# Minibinder variants against a prophage protein

The binder covers a surface of the target, a prophage protein, made up of its N-terminal tail, the helix that follows and the edge of a neighbouring β-strand. All structures and binding effects described here come from computation, and none is an experimental measurement.

Target sequence: MKSIADINQQMNKVQSAIMALNAMNTTVQSVMIAGSKPVIRIARNGHCARLLEQGKASYTHVGHDGSGRFRQGVFELHGCRITWSESLH

Starting minibinder, 91 residues: SAAATLAALARLLLRAKRRLVDALTRDFRRIMREAGGYVIAYIEDPPDPDDPNAEVEADFTFHFPNPDVDVLPFRRRFSDAIMRRFRAALQ

Computed backbone of the complex, before any changes:
């Protein structure tokens, strides 16, 4: 459920996460205010690989698009779920 | 009856909540257009409109197709729009 007060509170979390992502030279592609926490989609970069190696990120989804299979990486930042997509080929 | 009166009040409140969400959605679309982006909104009425505590659920996805746009300044504009609509709802 998203009341206006809940939306504003989630936007505060998004601000904190985006400040941290910008410090990591990470491009934000979309911000979703839905469900229990915000979801931020980013462009894949070297930090994603480091987080996977450290066990701080994981793959949650394997799908298929017009160019082949893809997977979704995820990690948590400032109460937001951060995701990226990458090709499996 | 008392139940009928509460249901009528619940429906009045729901209409007011929906108008508020619609107004906020228009504000977000205007702000995103100025950023060269867009917003996708999904708005759902509650399953029981006779519940006076029912909320209008709204999900927003803000898309920033231009990677050069700094998204931080738009956060203040969203917050100002939210607070303006919230203040109006309290009157």

In the starting complex, the binder's second strand runs beside the target strand. Binder Phe60, Phe62 and the loop residue Phe64 form backbone hydrogen bonds with target Ile33, Val31 and Gln29, respectively. The binder's second helix lies along the target helix from Ile4 to Met19, and its first helix also reaches target Ile4. Each mutant is made from, and compared with, the current lead, meaning the best design so far.

## Y42R and F60Y

Were the binder to take on Y42R and F60Y, the predicted result would be an improvement in binding. On the binder's first strand, Tyr42 has no steady target contact, whereas Arg42 reaches target Met1. On the second strand, Tyr60 keeps phenylalanine's contact with target Ile7 and its backbone bond to Ile33. Binder Val21 and Glu57 also pick up target Ile4 and Lys2, respectively. Better coverage of the N-terminus may explain the gain, though neither mutation is tested alone. Both carry forward.

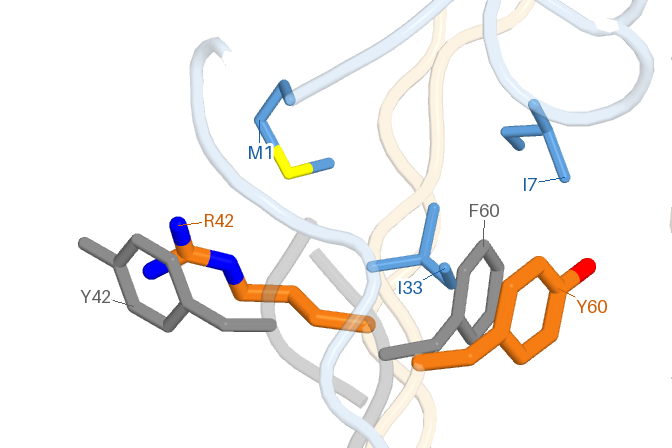
Binder mutations F60Y and Y42R with target Met1, Ile7 and Ile33, showing old side chains in gray, new ones in orange and target residues in blue. Throughout, dashed lines are the polar contacts of just the one model drawn; a bond that most other predictions lack is treated as absent in the text.

## L24V and F78L

As long as L24V and F78L are included, the binder is expected to outbind the current lead. In the first helix, Val24 rests against target Ile4, where Leu24 has no lasting contact. In the second helix, Leu78 retains phenylalanine's contact with target Met11. Binder Tyr60 gains target Ile4, and binder Leu72 gains target Gln15. Together, the smaller hydrophobic side chains may let the helices settle more snugly. This mutant becomes the lead.

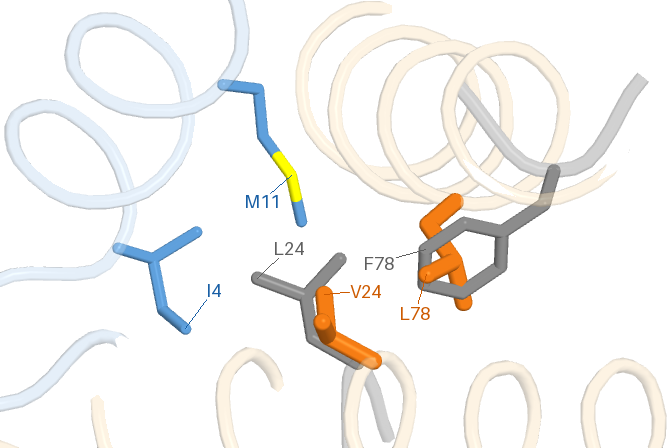
F78L and L24V with target Ile4 and Met11, the old binder superimposed on the new pose.

## F64S

The sequence containing F64S is predicted to bind the target far more loosely. In the loop after the second strand, Ser64 keeps the backbone bond to target Gln29 and even nestles against that residue. The losses appear in the binder's second helix, where Leu72 leaves target Gln15 and Met19, and Arg75 leaves target Met11. This suggests that the phenyl ring helps hold that helix in position. Phe64 stays.

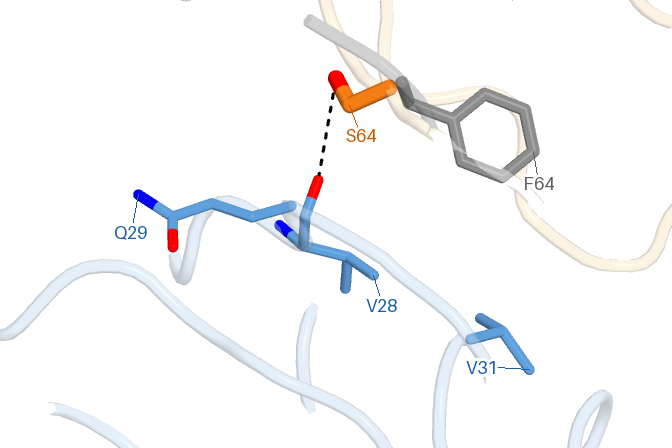
F64S with target Val28, Gln29 and Val31.

## S79H

Next is S79H. Computed affinity for the target: worsened. Serine and histidine both hydrogen-bond to target Asn8 from this second-helix site. Elsewhere, binder Phe64 gains packing against target Gln29, while binder Leu72 loses target Gln15. The bulkier imidazole may fit less easily between the helices, although the contacts offer little direct evidence. The mutation is dropped.

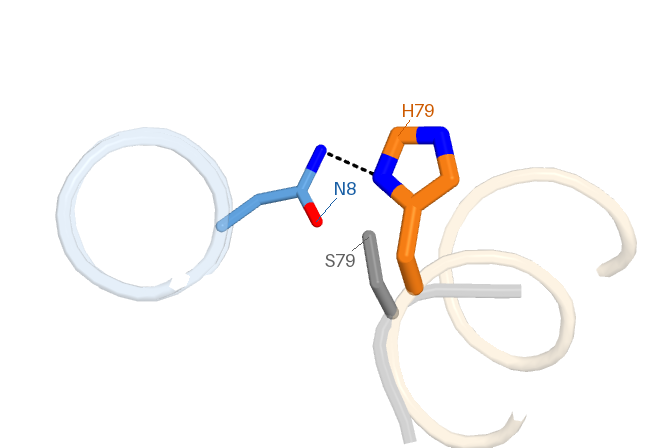
S79H beside target Asn8.

## E44Y and F62L

With E44Y and F62L, this binder is modelled to grip the target much less well. On the first strand, Tyr44 touches target Met1 just as Glu44 does. On the second, Leu62 keeps the backbone bond to target Val31 but lies against that residue instead of reaching Met11. Binder Glu55, Arg75 and Ile82 lose target Ser3, Val14 and Ile4, respectively. Leucine may be too short to bridge the target's strand and helix, though E44Y could share the blame. Neither is kept.

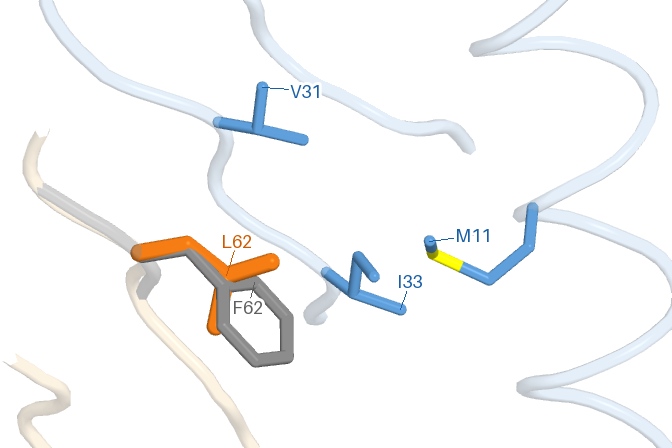
F62L with target Met11, Val31 and Ile33.

## D59M and F64N

Were the binder to adopt D59M and F64N, the expected result would be a large loss of binding. Met59, on the second strand, meets target Met1 and Ala34 as aspartate does. Asn64 holds the backbone bond to target Gln29 and adds a hydrogen bond to the Val28 backbone. Yet binder Leu72 again parts from target Gln15 and Met19. The resemblance to F64S points to the missing ring, without clearing D59M. The lead is unchanged.

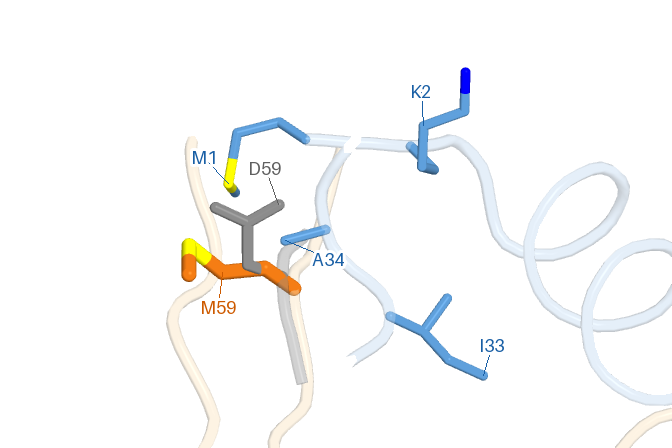
D59M with target Met1, Lys2, Ile33 and Ala34.

## R75L

As long as R75L is present, the binder is predicted to outbind the current lead. Arg75, in the second helix, lies across target Met11, Val14 and Gln15 and hydrogen-bonds to Gln15. Leu75 instead sits against target Val14 and Ile18. A branched hydrocarbon plausibly suits this greasy patch and avoids the cost of partly burying a charge. The gain comes despite the lost hydrogen bond, and despite binder His63 and Ile82 losing target Ser30 and Ile4. R75L joins the lead.

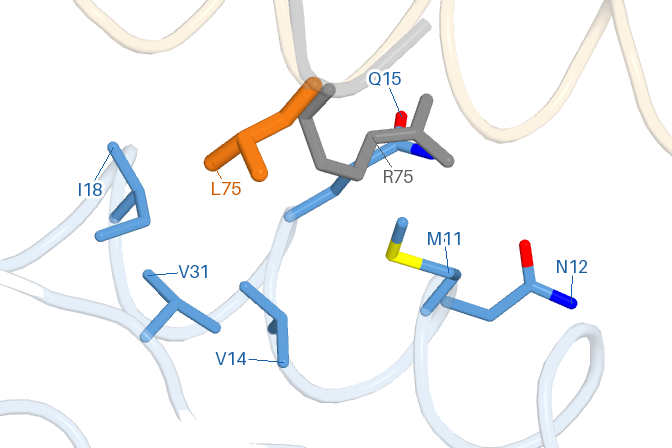
R75L among target Met11, Asn12, Val14, Gln15, Ile18 and Val31.

## F62Y and F86A

The sequence containing F62Y and F86A binds with essentially unchanged predicted tightness. Binder Tyr62 preserves the ring's contacts with target Met11 and Val31, keeps the backbone bond and adds target Ile33. Near the end of the second helix, Ala86 gives up phenylalanine's contacts with target Ile4 and Ala5. This pair alone cannot distinguish two harmless changes from two that cancel. The lead stands.

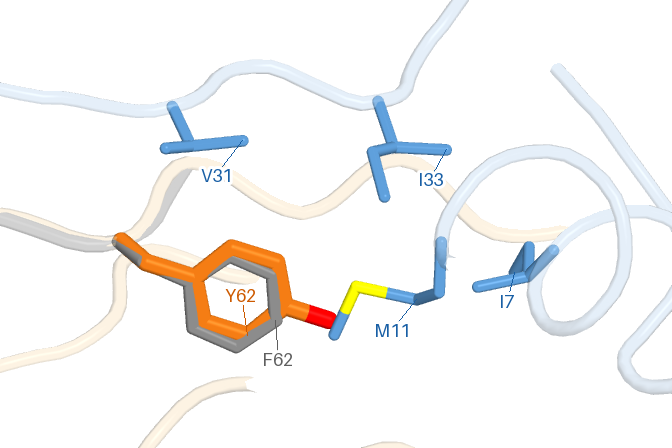
F62Y with target Ile7, Met11, Val31 and Ile33.

## Y60K and L72F

This mutant carries Y60K and L72F. Predicted affinity for the target: much worse. In the lead, Tyr60 covers target Ile4 and Ile7, while Leu72 in the second helix meets target Gln15, Ile18 and Met19. The mutant cannot be placed reliably on the target, so its contacts are unknown. A charge beside the isoleucines is a plausible problem, as is crowding by the new ring. Both mutations are set aside.

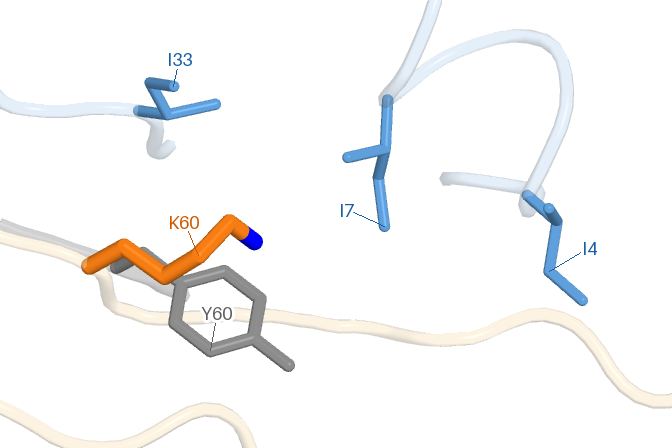
Y60K with target Ile4, Ile7 and Ile33.

## D59E and L75M

With D59E and L75M, the binder's modelled grip is about the same. Glu59 stays against target Met1 and Ala34 but lacks aspartate's hydrogen bond to the Met1 backbone. Binder Met75 keeps target Val14 and exchanges Ile18 for Met11 and Val31, consistent with a patch that accepts different nonpolar shapes. A new hydrogen bond from binder Asp70 to target Asn22 accompanies no net gain. Neither mutation is retained.

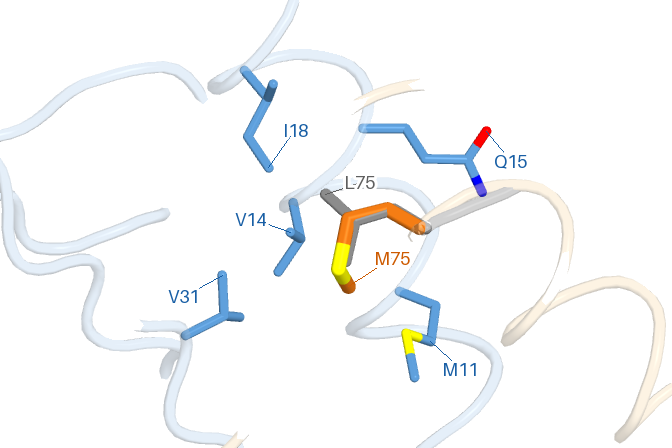
L75M with target Met11, Val14, Gln15, Ile18 and Val31.

## E57Q and L72A

Were the binder to take on E57Q and L72A, predicted binding would hardly change. Gln57, on the second strand, keeps target Met1 but loses Lys2. Ala72 only grazes target Ile18 and Asn22, giving up leucine's broader coverage. Its helix neighbours may compensate, since binder Val71, Leu75 and Ser79 gain target Ile18, Val31 and Met11, respectively. The lead keeps Glu57 and Leu72.

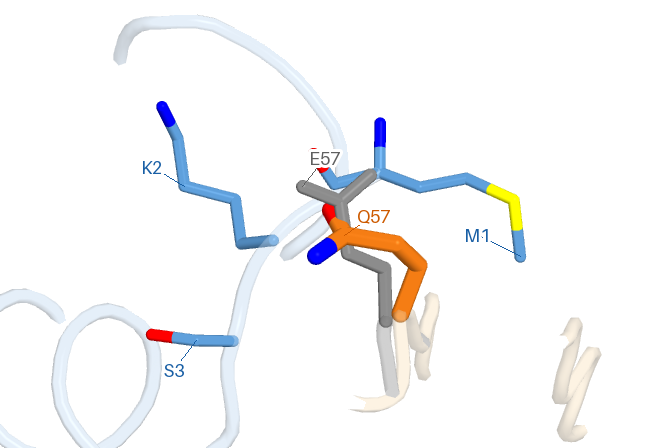
E57Q with target Met1, Lys2 and Ser3.

## A58K and F86V

With A58K and F86V included, the binder is expected to track the current lead closely. On the second strand, Lys58 still hydrogen-bonds to the backbone of target Lys2 and stretches over Ser3, Ile4 and Ile7. Binder Val86 loses target Ala5 and only brushes Ile4. Binder Arg42, Glu44 and Glu57 all release target Met1, so contact around the tail seems to shift rather than grow. The pair is not carried forward.

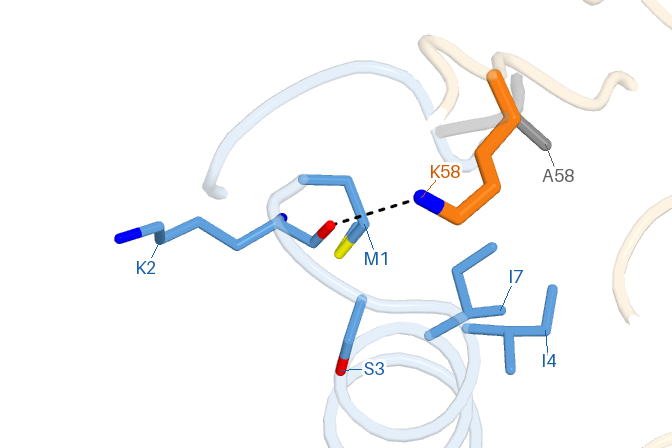
A58K with target Met1, Lys2, Ser3, Ile4 and Ile7.

## F86A

The sequence containing F86A alone is computed to bind about as tightly as the current lead. Ala86 again fails to reach target Ile4 and Ala5, and binder Tyr60 slips off target Ile4. The Phe86 ring therefore looks dispensable, which implies that F62Y in the earlier pair is also roughly neutral. The lead remains as it is.

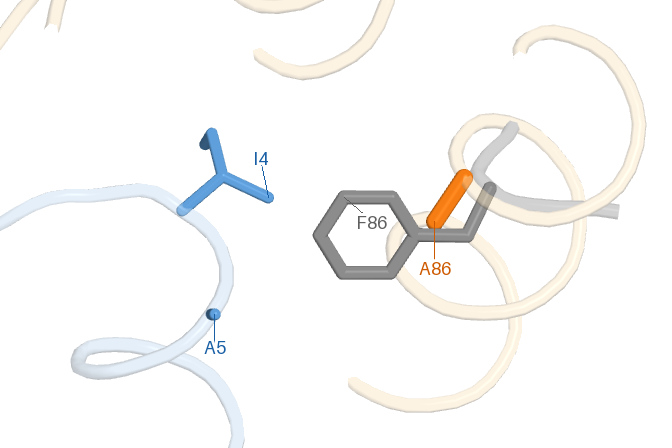
F86A with target Ile4 and Ala5.

## T61F

The mutation here is T61F. Modelled affinity for the target: maintained. Thr61, on the second strand, touches target Met32, and Phe61 spreads over Ser30 as well. Binder His63 and Asp70 gain hydrogen bonds to the target's Gln29 backbone and Asn22, respectively, while binder Tyr60 loses target Ile4. The contacts do not explain why the wider coverage brings no benefit. Thr61 stays.

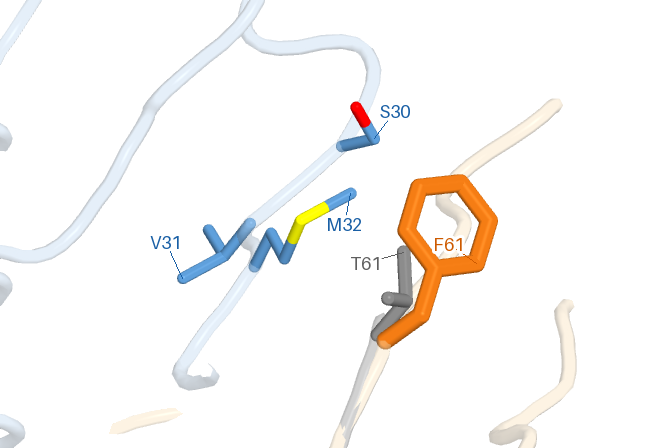
T61F with target Ser30, Val31 and Met32.

## Y60M and R76F

With Y60M and R76F, this binder is predicted to hold the target about equally well. Met60 keeps target Ile7 and the backbone bond to Ile33, but loses Ile4. In the second helix, Arg76 only skims target Gln15 and Met19, whereas Phe76 settles against Gln15. A flexible nonpolar chain seems acceptable at binder position 60, at least in this pairing. Neither mutation enters the lead.

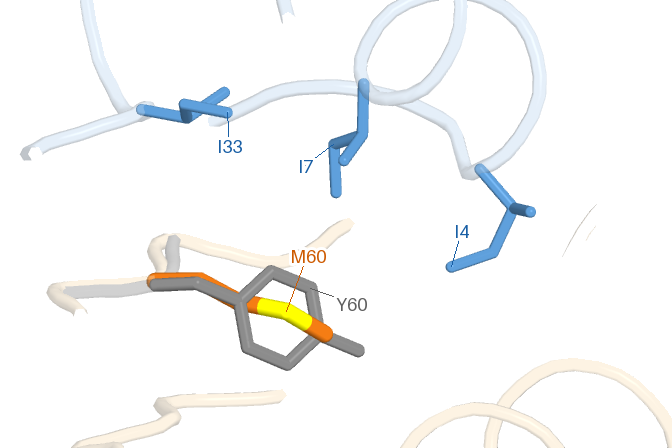
Y60M with target Ile4, Ile7 and Ile33.

## A58K and F64M

Were the binder to acquire A58K and F64M, the computed result would be a large loss of binding. Lys58 again covers target Ser3, Ile4 and Ile7, this time without alanine's backbone bond to Lys2, and binder Arg42, Glu44 and Glu57 again leave target Met1. Binder Met64 leans on target Gln29 and keeps its backbone bond. Since A58K is tolerated alongside F86V, F64M is the likelier cause, suggesting that hydrophobicity alone cannot replace the ring. The pair is discarded.

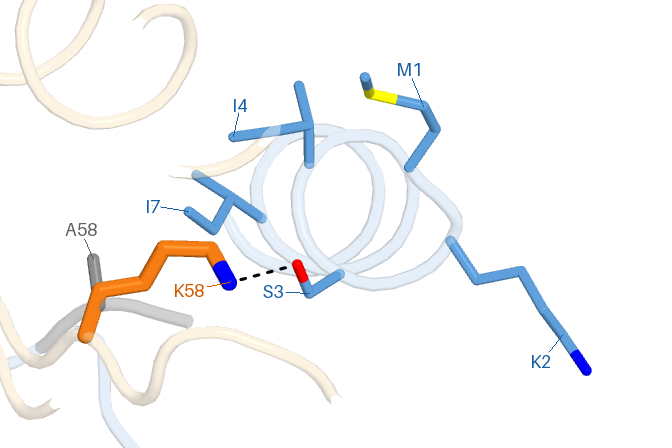
A58K beside target Met1, Lys2, Ser3, Ile4 and Ile7.

## The design with L24V, Y42R, F60Y, R75L and F78L

The best design overall is the lead established by R75L. Its modelled interface is confident, and it is predicted to bind far better than the starting sequence.

Final sequence: SAAATLAALARLLLRAKRRLVDAVTRDFRRIMREAGGYVIARIEDPPDPDDPNAEVEADYTFHFPNPDVDVLPFLRRLSDAIMRRFRAALQ

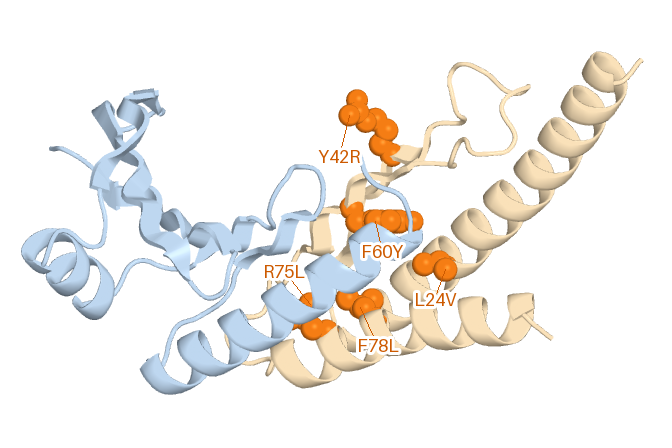
The whole final complex, with the target in pale blue, the binder in pale orange and side chains that differ from the start as orange spheres.

## What this target wants from a binder

The predictions favor backbone pairing from binder positions 60, 62 and 64 to target Ile33, Val31 and Gln29, backed by suitable side chains. Phenylalanine at 64 is the clearest preference: every mutant replacing it fares far worse, even with the backbone bond intact. Position 62 appears to want a ring, phenylalanine or tyrosine, that reaches target Met11. Position 60 suits an aromatic or methionine against target Ile7. Leucine at 62 and lysine at 60 look risky, although each is seen only alongside another mutation.

Along the target helix, the predictions favor a nonpolar residue such as leucine at binder position 75, facing target Val14 and Ile18, and serine over histidine at 79, facing target Asn8. Binder Val24 and Leu78 are favored as a pair, as are Arg42 and Tyr60. Binder positions 61 and 86 are more permissive, and 72 accepts alanine in the pairing tested, while phenylalanine there remains suspect. Extra contacts alone do not reliably improve predicted binding, so they are a poor reason to give up the rings at 62 and 64 or the nonpolar fit against the helix.